Q: The target is a 4'-phosphopantetheinyl transferase from Cytophagia, with this sequence: MPLLSLTKDNQSAVAIWKIEEQEDQLLNLLTIHDPIPASITHPNKRSEVLAGKVTTALLLKEFGHTYEGVIKNEHGKPFLKNSSFHLSQSHSFPYVAVIISAEANVGIDIEQPKKNLAIVAPRVFNSAELAQTGNDLKKLCVYWCAKETLIKLYGKKDLKLKEEITIDPFSFHTKGNFTGRISRIGHEKYYALHYLVHEDFVLVHN

The starting design is a 67-residue minibinder: MTVKEEFKEIFDEGEIKFLFKIFFRVLISDGDFDADTFNIDDFDDDDFDDDDLTEDDFSGLKNWINS

What is the site like?

A: It spans target helices, strands and loops, mixing nonpolar residues such as Leu117, Val120 and Trp144 with charged ones such as Glu111, Lys114 and Glu148. All structures and binding effects here are computed predictions, not measurements. Each design modifies the best so far, called the parent.

Q: Binder Leu19, in helix 2, rests against target Asn116 and Val120. How would Leu19Gln change the interaction?

A: It would weaken it greatly, by prediction. No reliable pose emerges, but a polar amide is probably a poor cover for nonpolar Val120.

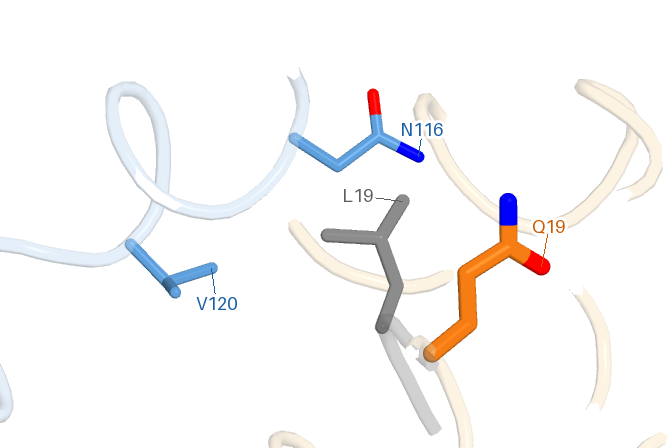
Leu19Gln beside target Asn116 and Val120, with the old side chain gray, the new one orange and target residues blue. Here and below, any dashes link polar atoms that lie close in one sampled model; the text follows the consensus of the predictions, so the two can differ.

Q: Binder Phe43, in a loop, nestles among target Gly76, Lys77, Ile151, Lys152 and Gly155 through Lys157. What is the effect of Phe43Ile together with Leu19Arg?

A: Very unfavourable: predicted binding suffers badly, and the binder's placement is uncertain. Either burying a charge or losing the ring could be responsible.

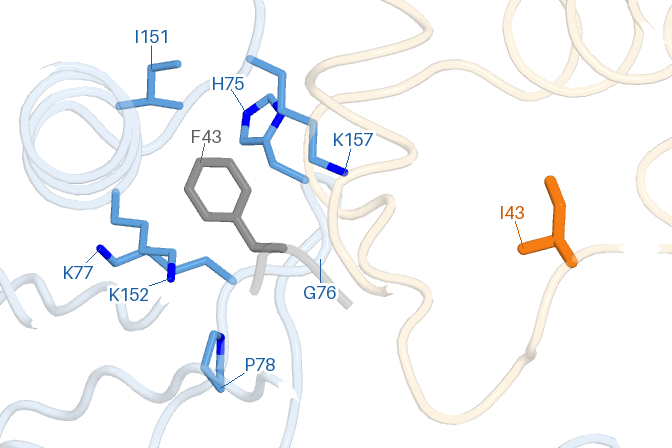
Phe43Ile laid onto the parent's pose, near target Gly76, Lys77, Ile151 and Lys152.

Q: Binder Phe18 touches target Glu111, Lys114, Leu117 and Trp144, while binder Arg25 pairs with target Glu148. Is Phe18Lys with Arg25Asn expected to enhance or reduce affinity?

A: It is expected to reduce it sharply. There is no dependable pose to inspect, though the pair gives up both a nonpolar ring and a salt bridge.

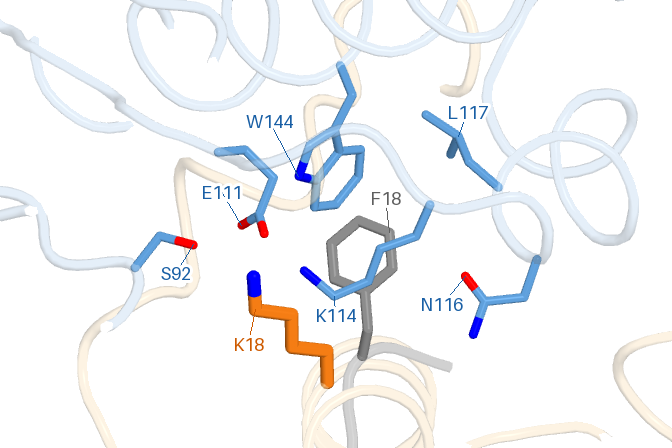
Phe18Lys laid onto the parent's pose, near target Glu111, Lys114, Leu117 and Trp144.

Q: Binder Glu15 touches target Asn116 and hydrogen-bonds to it through its own backbone. Binder Lys21 forms a salt bridge with target Glu111. Will Glu15Asp with Lys21Asp bind worse?

A: Yes, worse, as modelled. Asp15 keeps those contacts, but Asp21 has no steady partner. An acid facing Glu111 may be repelled, although this design cannot separate the substitutions.

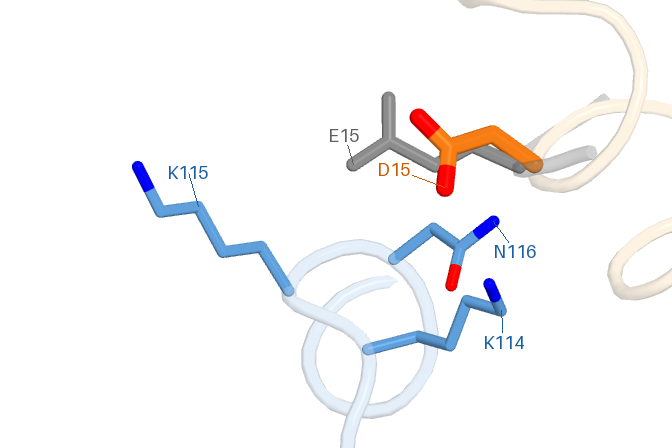
Glu15Asp beside target Lys114, Lys115 and Asn116.

Q: Does Phe18Leu, replacing the ring that reaches target Leu117 and Trp144, tend to improve or spoil binding?

A: It is predicted to improve it, and this becomes the parent. Leu18 loses target Trp144 but keeps Glu111, Lys114 and Leu117. Binder Lys21 and Asp49 gain hydrogen bonds to the backbones of target His91 and Thr41, respectively. Perhaps the smaller nonpolar side chain lets the binder settle better.

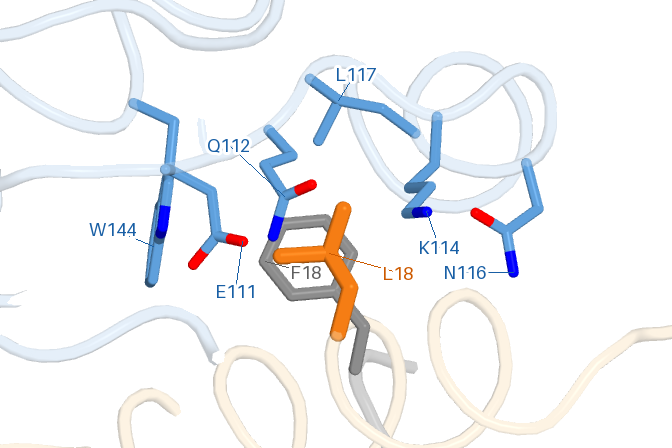
Phe18Leu among target Glu111, Lys114, Leu117 and Trp144.

Q: Binder Leu18 and Leu19 now cover target Leu117 and Val120. How would Leu18Val with Leu19Asp change the interaction?

A: The prediction is a much weaker one, with no trustworthy pose. Valine has less reach, and aspartate brings charge to a nonpolar contact; either could be costly.

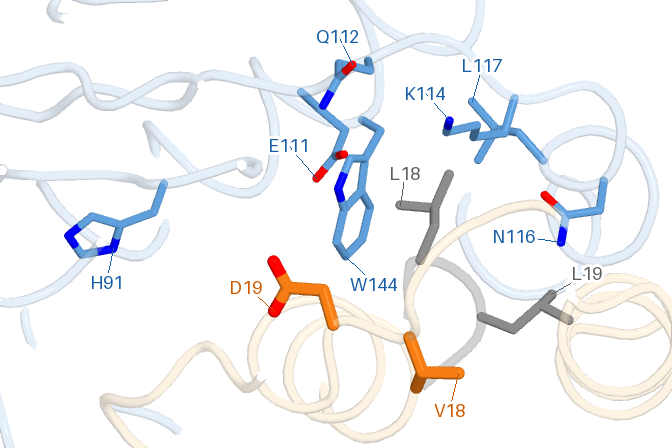
Leu18Val and Leu19Asp laid onto the parent's pose, near target Lys114, Asn116 and Leu117.

Q: How would you characterise Leu18Met, where leucine meets target Glu111, Lys114 and Leu117?

A: Unfavourable: computed binding suffers. Methionine touches the same residues, so the contacts don't explain the loss.

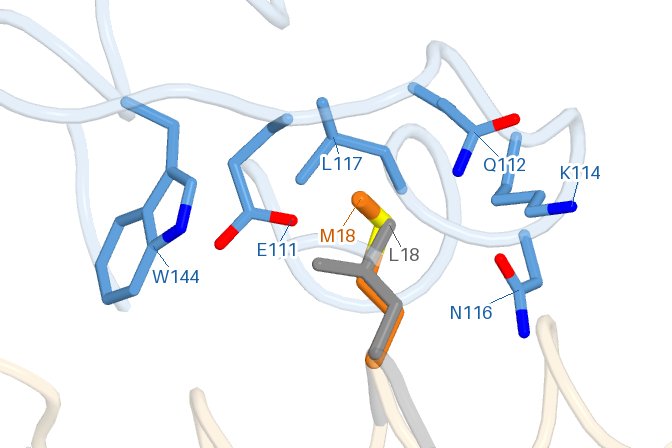
Leu18Met among target Glu111, Lys114 and Leu117.

Q: In this parent, Glu15 lies along target Lys114, Lys115 and Asn116. Is Glu15Asp alone expected to enhance or reduce affinity?

A: It is expected to reduce it. Asp15 retains Lys114 and the backbone hydrogen bond, but no longer packs against Lys115 or Asn116. Since the charge is unchanged, reach probably matters.

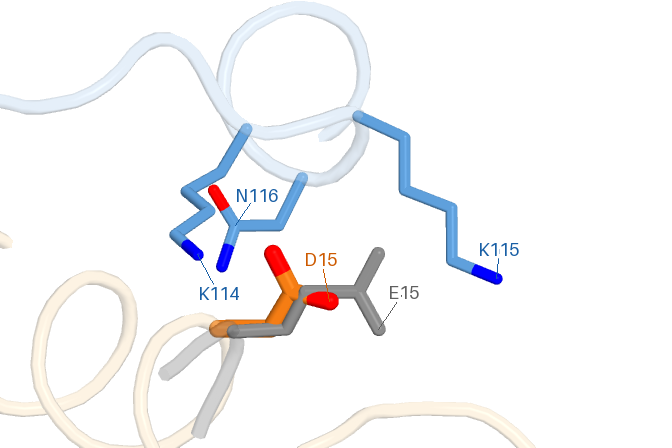
Glu15Asp near target Lys114, Lys115 and Asn116.

Q: Binder Ser29 grazes the target loop from Lys157 to Lys160, and binder Asp51 hydrogen-bonds to target Thr41 and His42. Will Ser29Asn with Asp51Arg bind worse?

A: Yes, it is predicted to. Asn29 gains contacts, including a hydrogen bond to target Leu159's backbone, but Arg51 only leans on His42, and binder Asp30 loses its salt bridge to target Lys160. The losses may outweigh the gains.

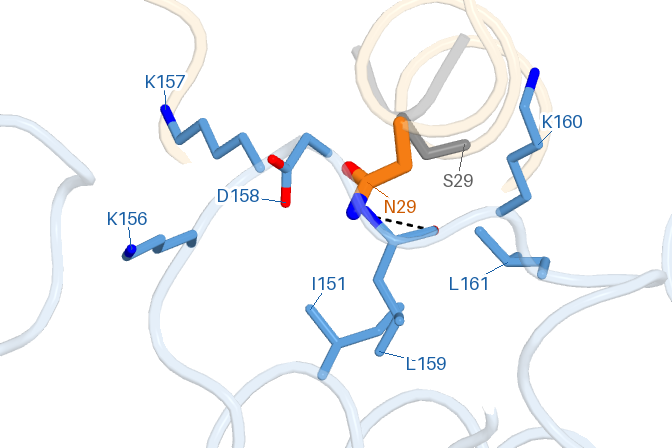
Ser29Asn beside target Lys157, Leu159 and Leu161.

Q: Binder Ile22 sits against target Val120 and Trp144. Does Ile22Phe improve or spoil binding?

A: It spoils predicted binding severely. The ring also reaches target Leu117 and Val124, but binder Leu19 leaves Val120, and binder Lys21 and Asp49 lose their recently gained hydrogen bonds. The bulk seems to displace other contacts.

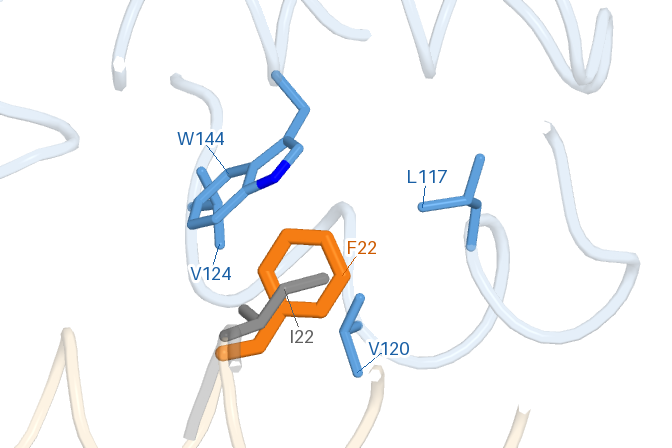
Ile22Phe among target Leu117, Val120, Val124 and Trp144.

Q: How would Ser29Gly, removing the side chain that skims the target's Lys157 loop, change the interaction?

A: It likely wouldn't change it, by prediction, so the parent stays. Gly29 skims the same loop, and the bridge from binder Asp30 to target Lys160 disappears, suggesting this edge contributes little.

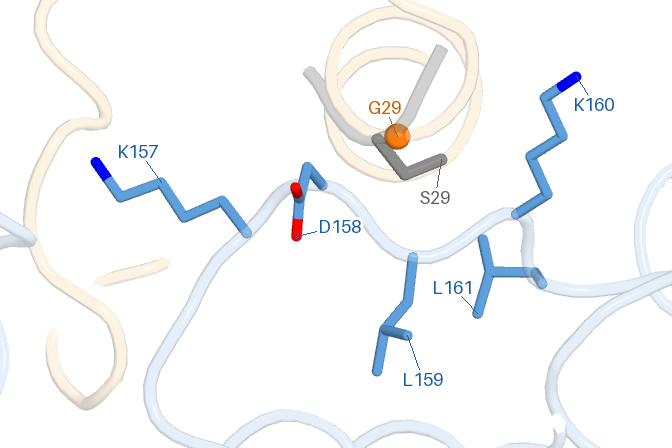
Ser29Gly beside target Lys157 through Leu161.

Q: Binder Ile28 leans on target Lys157, and binder Phe48 brushes target Lys45. What is the effect of Ile28Asp with Phe48Gln?

A: Unfavourable: modelled binding suffers. Both positions keep their partners, so no local cause is evident. Elsewhere, binder Lys21 and Asp51 lose hydrogen bonds to target His91 and Thr41, which may indicate a shifted fit.

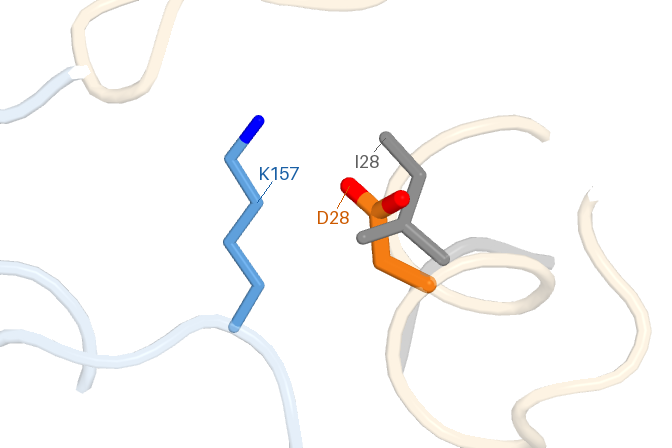
Ile28Asp beside target Lys157.

Q: Is Leu18Ala, at the contact with target Glu111, Lys114 and Leu117, expected to enhance or reduce affinity?

A: A large reduction is expected. Ala18 only just reaches target Lys114 and Asn116, and binder Leu19 slips off target Val120. A methyl group is probably too small for this space.

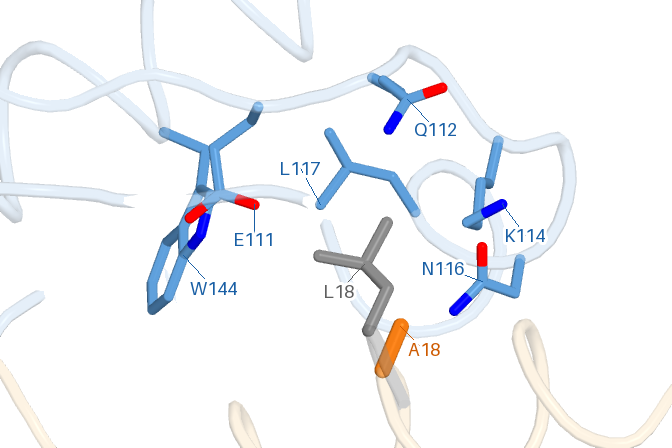
Leu18Ala near target Glu111, Lys114, Asn116 and Leu117.

Q: Binder Ile22 meets target Val120 and Trp144, and binder Asp42 forms a salt bridge with target Lys72. Will Ile22Val with Asp42Ser bind worse?

A: No, better, according to the prediction, and this becomes the parent. Val22 keeps both partners, while Ser42 gives up the bridge and lightly touches target Gly76 and Lys157. Valine may fit more comfortably, but the contacts don't explain the gain, and neither substitution can be credited alone.

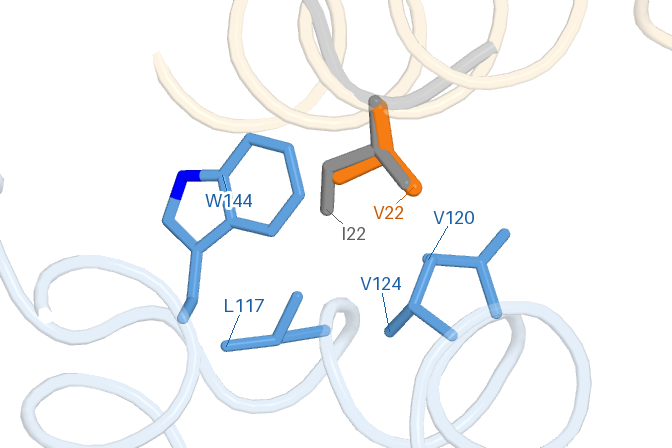
Ile22Val among target Leu117, Val120, Val124 and Trp144.

Q: Binder Phe43 sits between target Gly76, Ile151 and their neighbours, and binder Asp44 pairs with target Lys152. Does Phe43Tyr with Asp44Glu improve or spoil binding?

A: It seems to do neither in the prediction, and is not kept. Tyr43 loses target Ile151, Lys156 and Lys157, but gains His75 and a hydrogen bond to Gly155's backbone. Glu44 touches Lys152 without a salt bridge. These changes may cancel.

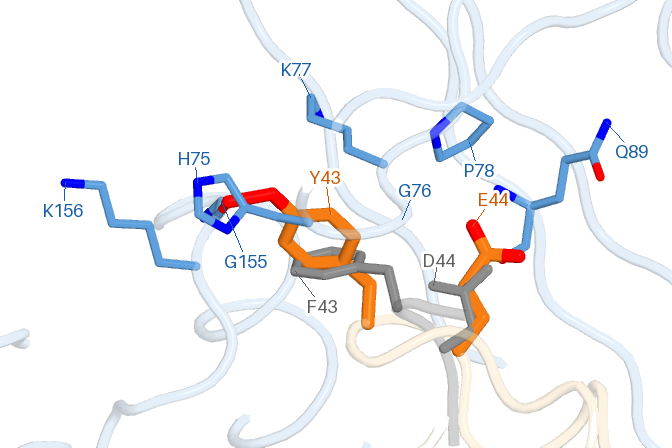
Phe43Tyr and Asp44Glu near target His75, Gly76, Lys77 and Gly155.

Q: Ser29 still only grazes the target's Lys157 loop. How would Ser29Gly change the interaction in this parent?

A: Again, little change is predicted, and serine stays. Glycine remains on the fringe, and losing the bridge to target Lys160 again appears tolerable.

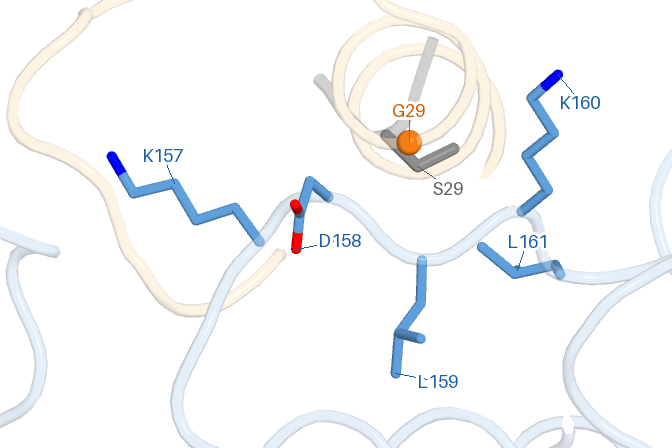
Ser29Gly near target Lys157 through Leu161.

Q: Binder Phe24 has no steady target partner. Binder Asp49 hydrogen-bonds to the backbones of target Thr41 and His42 and touches Lys45. How would you characterise Phe24Ala with Asp49Glu?

A: Unfavourable: predicted binding suffers. Glu49 rests on His42 without those hydrogen bonds. The longer acid may overshoot them, or Phe24 may support the binder's own fold.

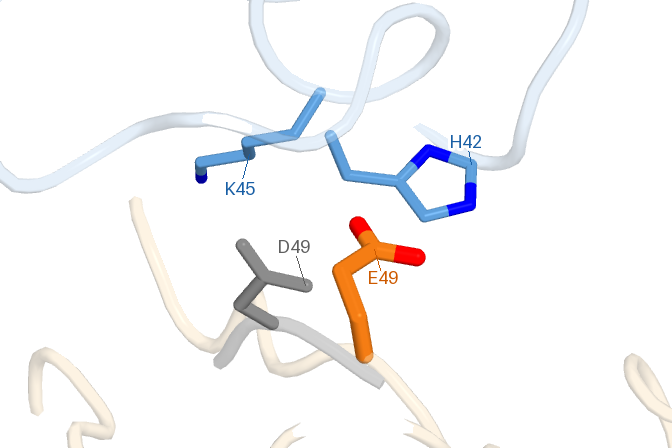
Asp49Glu near target His42 and Lys45, with the parent laid onto the new pose.

Q: Which design is best overall?

A: The one carrying Phe18Leu, Ile22Val and Asp42Ser, predicted to bind far better than the start, with a confidently modelled interface: MTVKEEFKEIFDEGEIKLLFKVFFRVLISDGDFDADTFNIDSFDDDDFDDDDLTEDDFSGLKNWINS

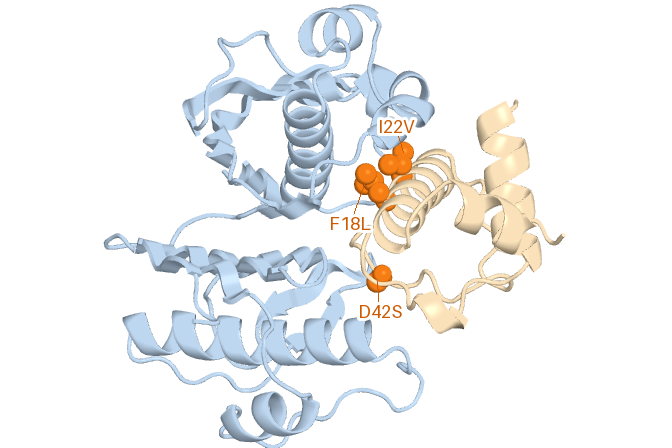
The final complex, with the target pale blue, the binder pale orange and the substituted side chains as orange spheres.

Q: What does this target want from a binder?

A: The predictions favor a nonpolar face of moderate bulk on helix 2, against target Leu117, Val120 and Trp144. That means leucine at binder positions 18 and 19, and valine or isoleucine at 22, with valine tried only alongside Ser42. Around that face, they favor glutamate's reach at 15, while binder Lys21 and Arg25 pair with target Glu111 and Glu148.

In the binder's loop, they favor an aromatic residue at 43 and aspartates at 49 and 51, near target Thr41 and His42. These preferences, like those at 21 and 25, rest on contacts and paired substitutions, so they are less certain. Position 29 accepts serine or glycine.

They disfavor polar or charged residues at 19, alanine or methionine at 18, and phenylalanine at 22, even though that ring touches more of the target.